# Mutations in a minibinder against a CGNR zinc finger protein

The target is a zinc finger CGNR domain-containing protein from Actinomycetes.

Target sequence: MNTTDFRFYTGALSTDFVATVGRRLAGGDERLTSAARLTEWLARAELVGPQKRVSDGDLQQARELREVIYRLVLARITQRPVTAADIRVINDWARRRTPAPQLSADEPFTLQTRDGDDVGTALGVVARDAIELVTSTRATSLRACEATDCGMPYLDLSQGHTRRWCSMKECGNRAKVAAHRARRKKDTAC

Starting binder sequence: MTEFEQLFAAALEDFEAYRRRNPGKPGPVSDARFIRLLFYLVAHDRGVDSGKYYADVEEGLARLQ

The predicted pose of the binder on its target:
């Protein structure tokens, strides 16, 4: 696996945010373990400056929004209704004033950095990305990882939509180990 | 019925409803993947941590094959 703790390979900002929990179907491995870790994720997503102060209250709210986004994306994949409570939460975040994207004059086809934005603004950007994702044609490329303990949503942009795992190196290997163990369990049932 | 059996039956019901809405569509790469996600959502709706039943879900899915 790459040396980073966070995953930025799901294909969308909001699904990268959901990826701050691993192994969600088997109890979950939290990667936003502190306010400082939330700052690190937001800075790597280029939503805040790397020195932005984040409170424990901000962390709690960020985790709540993340779980609403996960359920929203799962509901889109499974064609299940989204609850009124989850709709209220994500819409409240999305109403926040957020900066319009600006092209950089200094590097071609890049966005200007938004160093001054607070955590609430950054989370509003993430919420808007999630809404756009599930309401646009991009939603037809949403998949969930085939690893039995994972359930990570991602955009399958591969030719022919052949991507089965969010990460072959991580989740593909776990799926192969789980299948091998299940065969051994059947062999001993006699 | 146990708590798990109630949740799993509800997830299967949602899966069958999906199939009725999408007749003739080739199954996703794995019906099991779909049912796992539905179990997560059904459990959440009822205030249950679905991870508690990870092994039970896998056993239930194996029996459907």
């Amino acid at each position: 696996m790459n040396t980073t703790d966070f995953r930025f390979y799901t294909g969308a900002l909001s699904t990268d945010f959901v990826a701050t929990v691993g192994r969600r179907l088997a109890g979950g491995d939290e990667r936003l373990t502190s306010a400082a870790r939330l700052t690190e994720w937001l800075a790597r997503a280029e939503l805040v400056g790397p020195q932005k102060r984040v409170s424990d209250g901000d962390l709690q709210q960020a985790r709540e929004l993340r779980e609403v986004i996960y359920r929203l994306v799962l509901a889109r994949i499974t064609q299940r209704p989204v609850t009124a409570a989850d709709i209220r939460v994500i819409n409240d975040w999305a109403r926040r004033r957020t900066p319009a994207p600006q092209l950089s004059a200094d590097e071609p086809f890049t966005l200007q950095t938004r160093d001054g934005d607070d955590v609430g603004t950054a989370l509003g950007v993430v919420a808007r990305d999630a809404i756009e994702l599930v309401t646009s044609t991009r939603a037809t490329s949403l998949r969930a990882c085939e690893a039995t303990d994972c359930g990570m949503p991602y955009l399958d942009l591969s030719q022919g939509h052949t991507r089965r795992w969010c990460s072959m190196k991580e989740c593909g290997n776990r799926a192969k180990v789980a299948a091998h163990r299940a065969r051994r369990k059947k062999d001993t049932a006699c | 019925m146990t708590e798990f059996e109630q949740l799993f039956a509800a997830a299967l019901e949602d899966f069958e409803a999906y199939r009725r809405r999408n007749p003739g569509k080739p199954g996703p790469v794995s019906d099991a993947r779909f049912i796992r996600l539905l179990f997560y959502l059904v459990a959440h709706d009822r205030g249950v941590d679905s991870g508690k039943y990870y092994a039970d879900v896998e056993e239930g899915l194996a029996r459907l094959q």

All structures and effects described here are computed predictions, untested by experiment.

## L to F at position 41

The starting binder is the first template, the design from which a mutant is made and against which it is judged. Its L41, in helix 2, lies against target R71, L74 and R80. With F here, the mutant is expected to be a far weaker binder. It cannot be placed reliably on the target, perhaps because the ring is too bulky for the site. L41 stays.

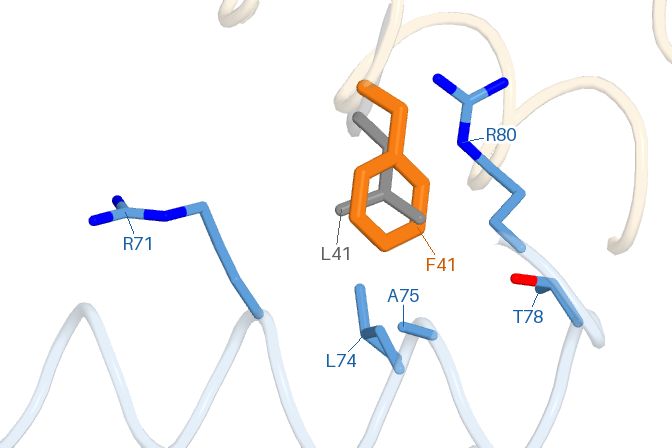
L to F at binder position 41, with the old side chain gray, the new one orange, and target R71, L74, A75, T78 and R80 blue. Only one of the repeated predictions is pictured each time, with dashes for its possible hydrogen bonds; a bond that most other predictions lack is treated as absent in the text.

## Y to T at position 54

Binder Y54, in helix 3, touches target A26, T148 and D149 and hydrogen bonds to T148. Mutation to T is expected to reduce affinity, so Y54 remains. The mutant's binding mode is uncertain, but T is probably too short to cover the same surface or deliver its hydroxyl to T148.

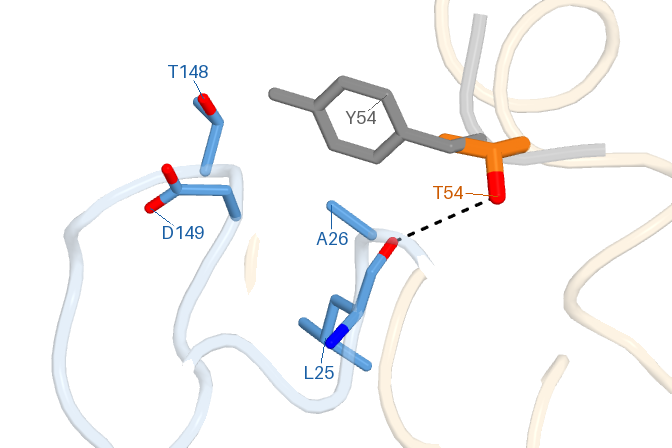
Y to T at position 54, with target L25, A26, T148 and D149.

## D to G at position 45

In helix 2, binder D45 forms a salt bridge with target R80. The G mutant is expected to be a weaker binder and is set aside. No dependable complex emerges. Loss of the charge pair is a plausible cause, and G may also loosen the helix.

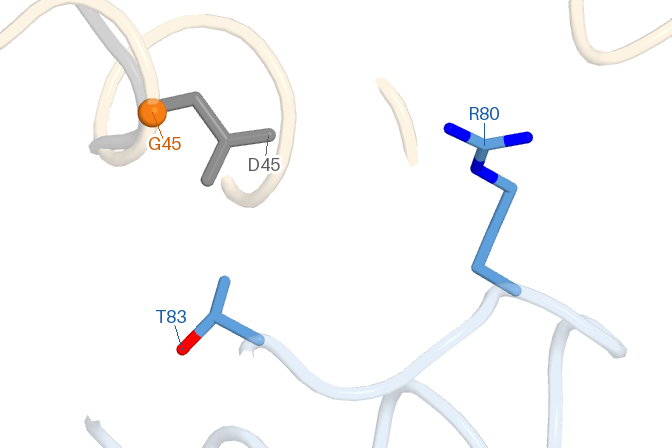
D to G at position 45, with target R80 and T83.

## G to A at position 60

Binder G60 sits in helix 3 and has no lasting contact with the target. Changing it to A is expected to enhance affinity, and this mutant becomes the template.

A60 also stays clear of the target, but contacts shift elsewhere. Binder S30 gains backbone and side-chain hydrogen bonds to target E146, and binder R33 trades its bond to the target A144 backbone for contact with T148. Binder R36 and L37 leave target T148 and T78, respectively. Since A favors a helix more than G does, the benefit may come from a steadier fold.

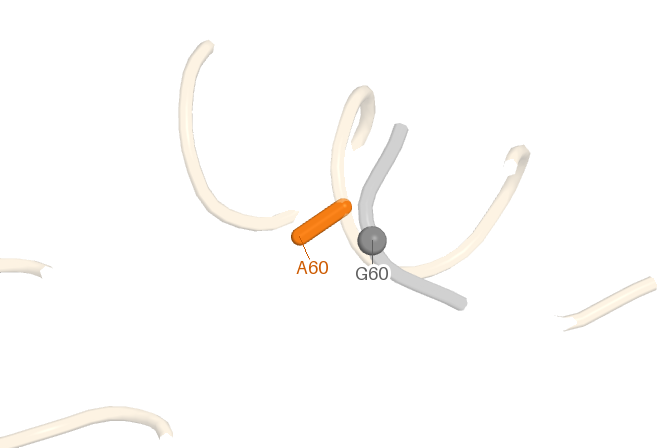
G to A at position 60, with no target residue near enough to draw.

## D to H at position 14

From helix 1, binder D14 makes another salt bridge to target R80. Mutation to H is expected to leave affinity about the same, and the template keeps D14. H14 only grazes R80, while binder V29 reaches target R143 and binder R33 engages target A144 and the C145 backbone. Either these gains compensate or this salt bridge contributes little.

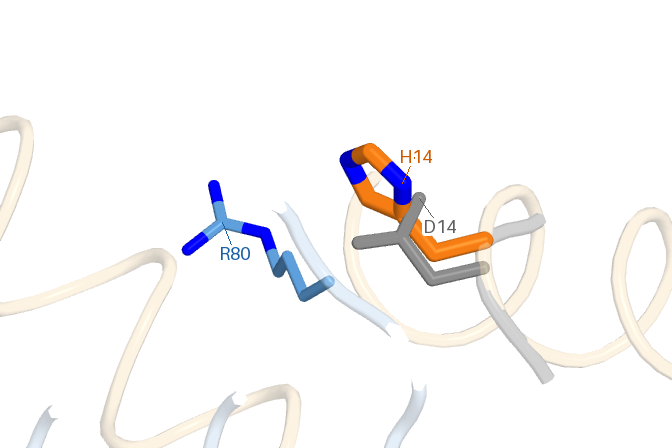
D to H at position 14, with target R80.

## H to L at position 44

Binder H44, in helix 2, rests against target R71 and hydrogen bonds to it. Placing L here is expected to reduce affinity sharply, so H44 stays. The mutant's position on the target is unresolved, but a hydrocarbon side chain cannot supply the hydrogen bond, which may explain the loss.

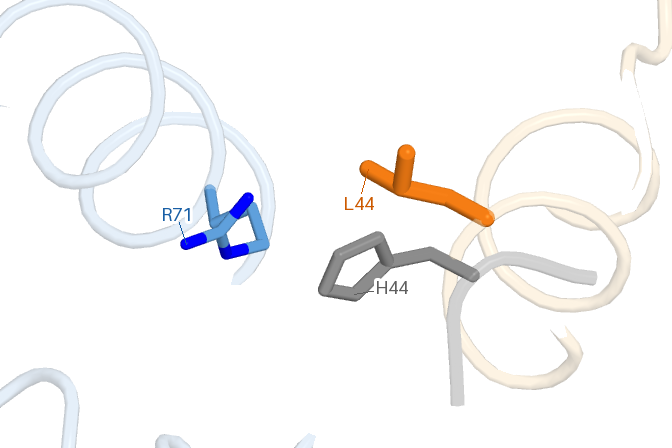
H to L at position 44, with target R71.

## R to Y at position 33

In the template, R33 of helix 2 contacts target E146 and T148. A weaker binder is expected when Y replaces it, and the mutation is dropped. Y33 touches only E146. Binder R36 and L37 regain target T148 and T78, but binder S30 loses its bonds to E146 and binder Y54 leaves target L25. This ring may sit in a way that disturbs the neighboring loop.

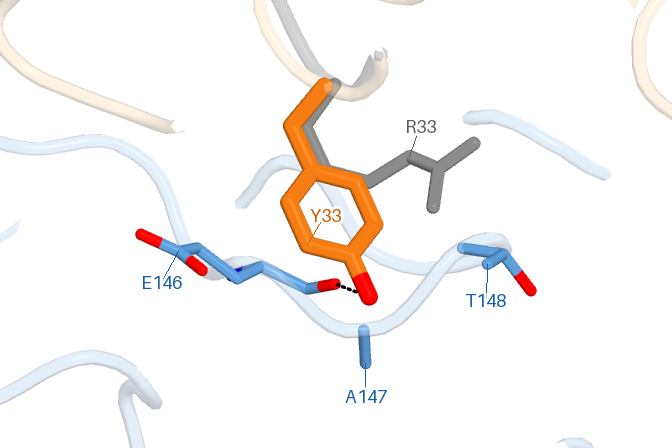
R to Y at position 33, with target E146, A147 and T148.

## G to A at position 51

Binder G51, in helix 3, brushes target L25. The A mutant is expected to be a stronger binder and becomes the template, which now carries A51 and A60. A51 makes light contact with target L25, A26 and G27. Its methyl group may steady the helix, fill a small gap beside this loop, or both.

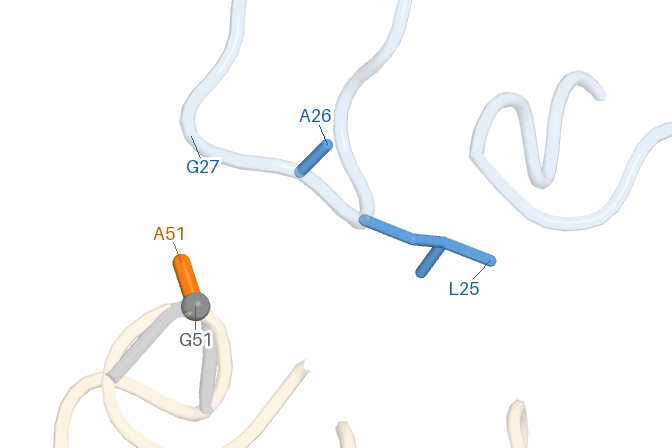
G to A at position 51, with target L25, A26 and G27.

## H to Q at position 44

Binder H44, still lying against target R71 and hydrogen bonded to it, now becomes Q. This mutant is expected to be a much weaker binder and is discarded. Q44 touches R71 without the hydrogen bond, and binder L41 loses R71, although binder Y18 and L37 gain target T78 and L25. Together with the L mutant, this suggests that R71 needs the particular shape and bonding geometry of the H ring.

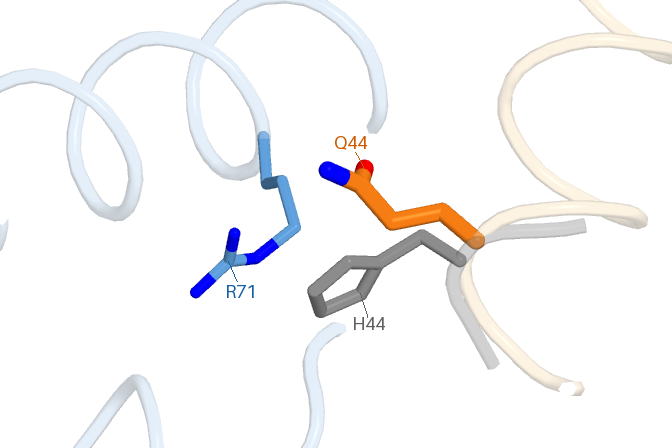
H to Q at position 44, with target R71.

## L to E at position 41

Here E replaces binder L41 among target R71, L74 and R80. The mutation is expected to reduce affinity greatly, and the template stands. No reliable arrangement is predicted. Despite the positive residues nearby, the site probably calls for nonpolar contact, and burying a charge beside L74 would be costly.

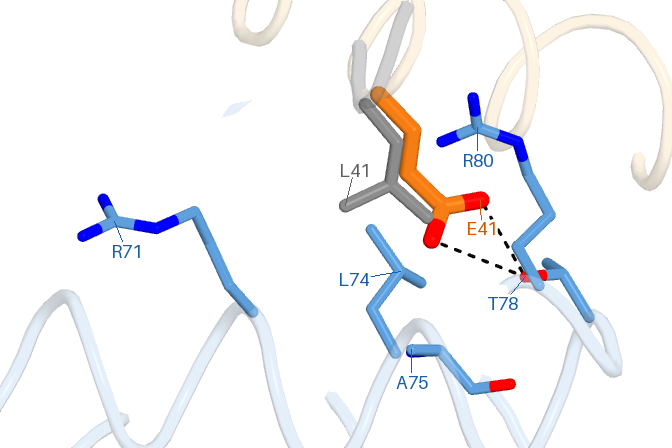
L to E at position 41, with target R71, L74, A75, T78 and R80.

## S to A at position 30

Binder S30, in the loop before helix 2, makes backbone and side-chain hydrogen bonds to target E146. With A in its place, a far weaker binder is expected, so S30 is retained. A30 holds no persistent contact. Binder P28, Y40 and Y54 also lose contacts with target R143, L25 and T148, respectively, though binder R36 and L37 regain T148 and T78. The hydroxyl appears to anchor the loop and help seat the wider interface.

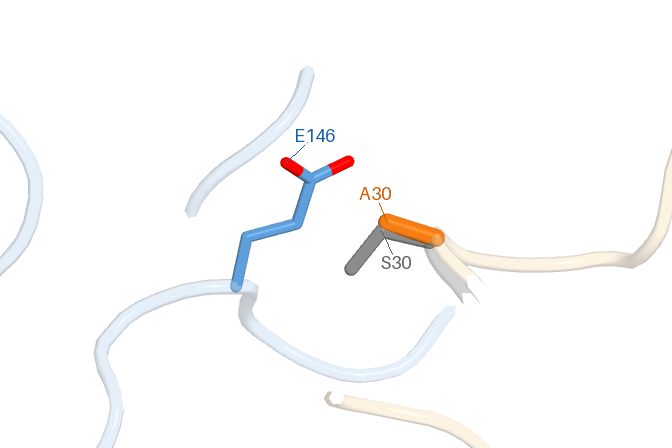
S to A at position 30, with target E146.

## R to F at position 21

Binder R21, in helix 1, hydrogen bonds to the backbone and side chain of target Q79. Mutation to F is expected to reduce affinity strongly and is not kept. F21 finds no steady partner. Binder S30 loses its bonds to target E146, while binder R33 leaves target T148 and forms a salt bridge with E146. The ring cannot replace the bonds to Q79, and the disturbed loop may add to the cost.

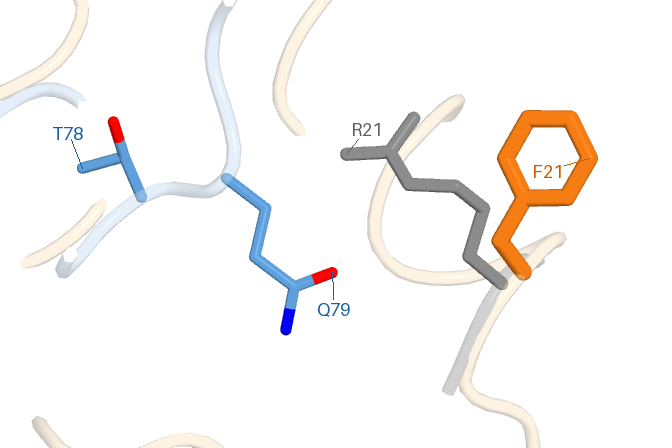
R to F at position 21, with target T78 and Q79.

## L to Q at position 41

This mutant puts Q where binder L41 meets target R71, L74 and R80. It is expected to be a far weaker binder, so L41 remains. Again the complex is uncertain. Because neutral Q shares the fate of E and F, the site seems to need both the nonpolar character and the size of L.

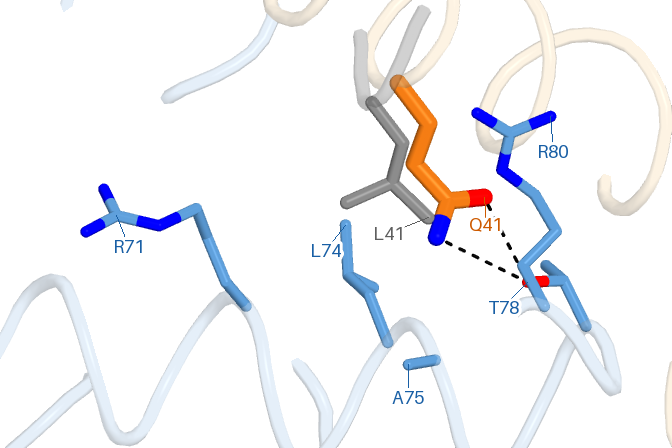
L to Q at position 41, with target R71, L74, A75, T78 and R80.

## Y to R at position 18

Binder Y18, in helix 1, leans on target Q79. Substituting R is expected to reduce affinity, and Y18 stays. R18 still touches Q79, and binder R33 gains interactions with target A144 and E146. However, binder R21 loses a hydrogen bond to Q79, binder P28 leaves target I77, and binder S30 loses its backbone bond to E146. The ring may help hold these neighbors in place.

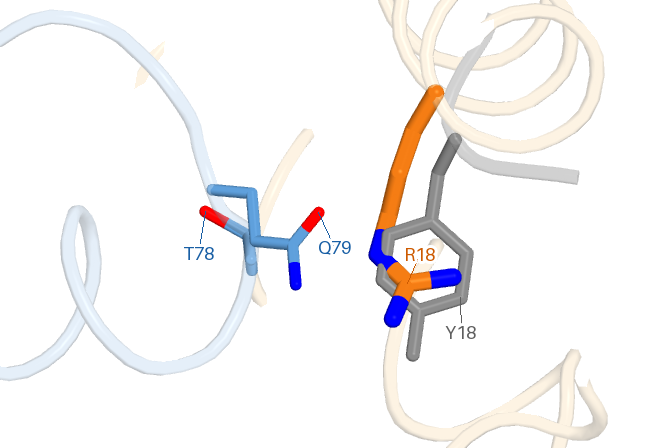
Y to R at position 18, with target T78 and Q79.

## L to F at position 38

Binder L38, in helix 2, contacts target T78 and R80. The F mutant is expected to be a comparable binder, and the template is unchanged. F38 keeps both partners, suggesting room for a ring. Gains at binder Y18 and R33 may offset losses at binder R21 and P28.

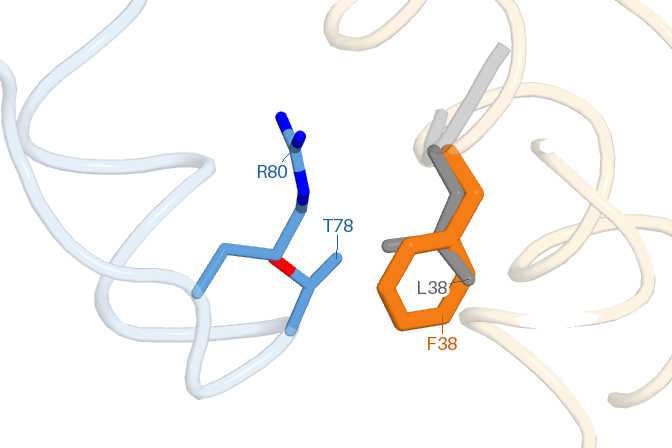
L to F at position 38, with target T78 and R80.

## R to F at position 33

Binder R33, against target E146 and T148, next becomes F. Affinity is expected to remain similar, so R33 stays. F33 spreads across target L25, C145, E146, A147, T148 and G151. Binder R36 shifts from L25 to T148, binder L37 gains target T78, and binder L38 loses target R80. The contacts do not explain why this broader footprint brings no benefit.

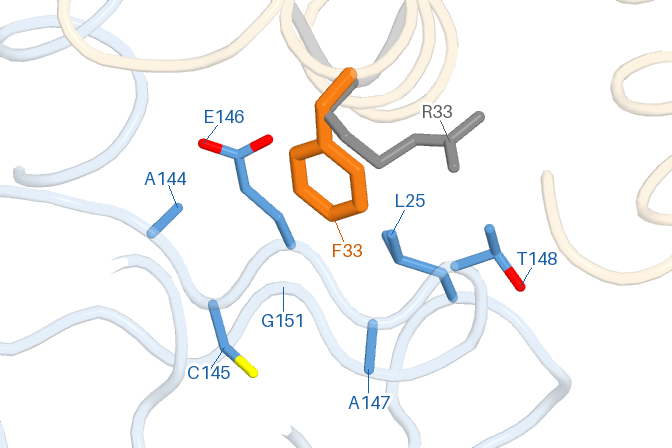
R to F at position 33, with target L25, A144 to T148, and G151.

## R to M at position 33

In this mutant, M replaces binder R33 beside target E146 and T148. The mutation is expected to enhance affinity greatly and enters the template. M33 lies against target L25 and E146, binder R36 gains T148, and binder S30 keeps its bonds to E146. Binder R21 and P28 lose hydrogen bonds to target Q79 and R143, and binder L38 leaves target R80. Flexible, uncharged M may fit beside L25 more easily than charged R or a rigid ring, though the contacts alone do not explain so large a gain.

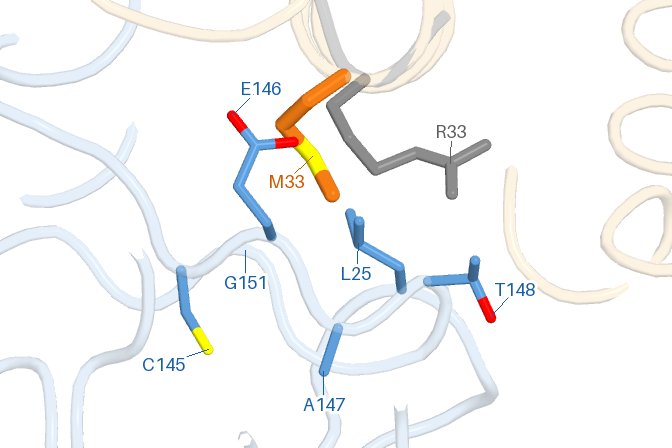
R to M at position 33, with target L25, C145 to T148, and G151.

## The resulting design and the target's preferences

The best design combines G to A at position 60, G to A at position 51 and R to M at position 33. It is expected to be a far stronger binder than the starting design, and its interface is predicted with confidence.

Final binder sequence: MTEFEQLFAAALEDFEAYRRRNPGKPGPVSDAMFIRLLFYLVAHDRGVDSAKYYADVEEALARLQ

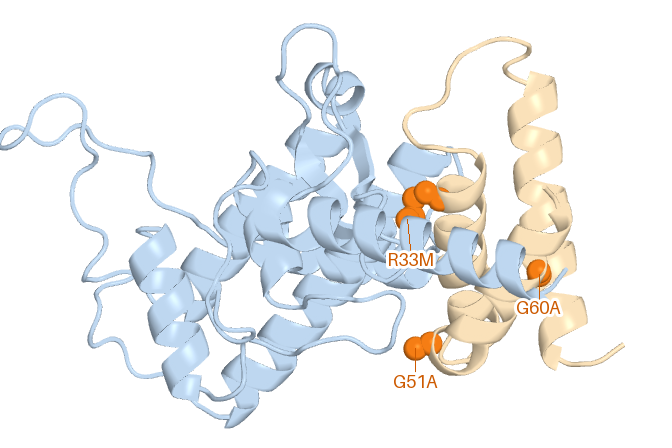
The final complex, with the target pale blue, the binder pale orange and the mutated side chains as orange spheres.

The predictions favor an interface built around binder helix 2, with aliphatic L41 against target R71, L74 and R80, H44 hydrogen bonded to R71, acidic D45 paired with R80, and flexible, nonpolar M33 beside target L25 and E146. Around this core they favor the binder's S30 hydroxyl for target E146, its Y54 near target T148, and its Y18 and R21 on the side facing target Q79. They prefer A to G at binder positions 51 and 60, and tolerate H at 14 and F at 33 or 38. They disfavor F, E or Q at 41, L or Q at 44, Y at 33, R at 18, and mutations that strip away the polar contacts at 21, 30, 45 or 54.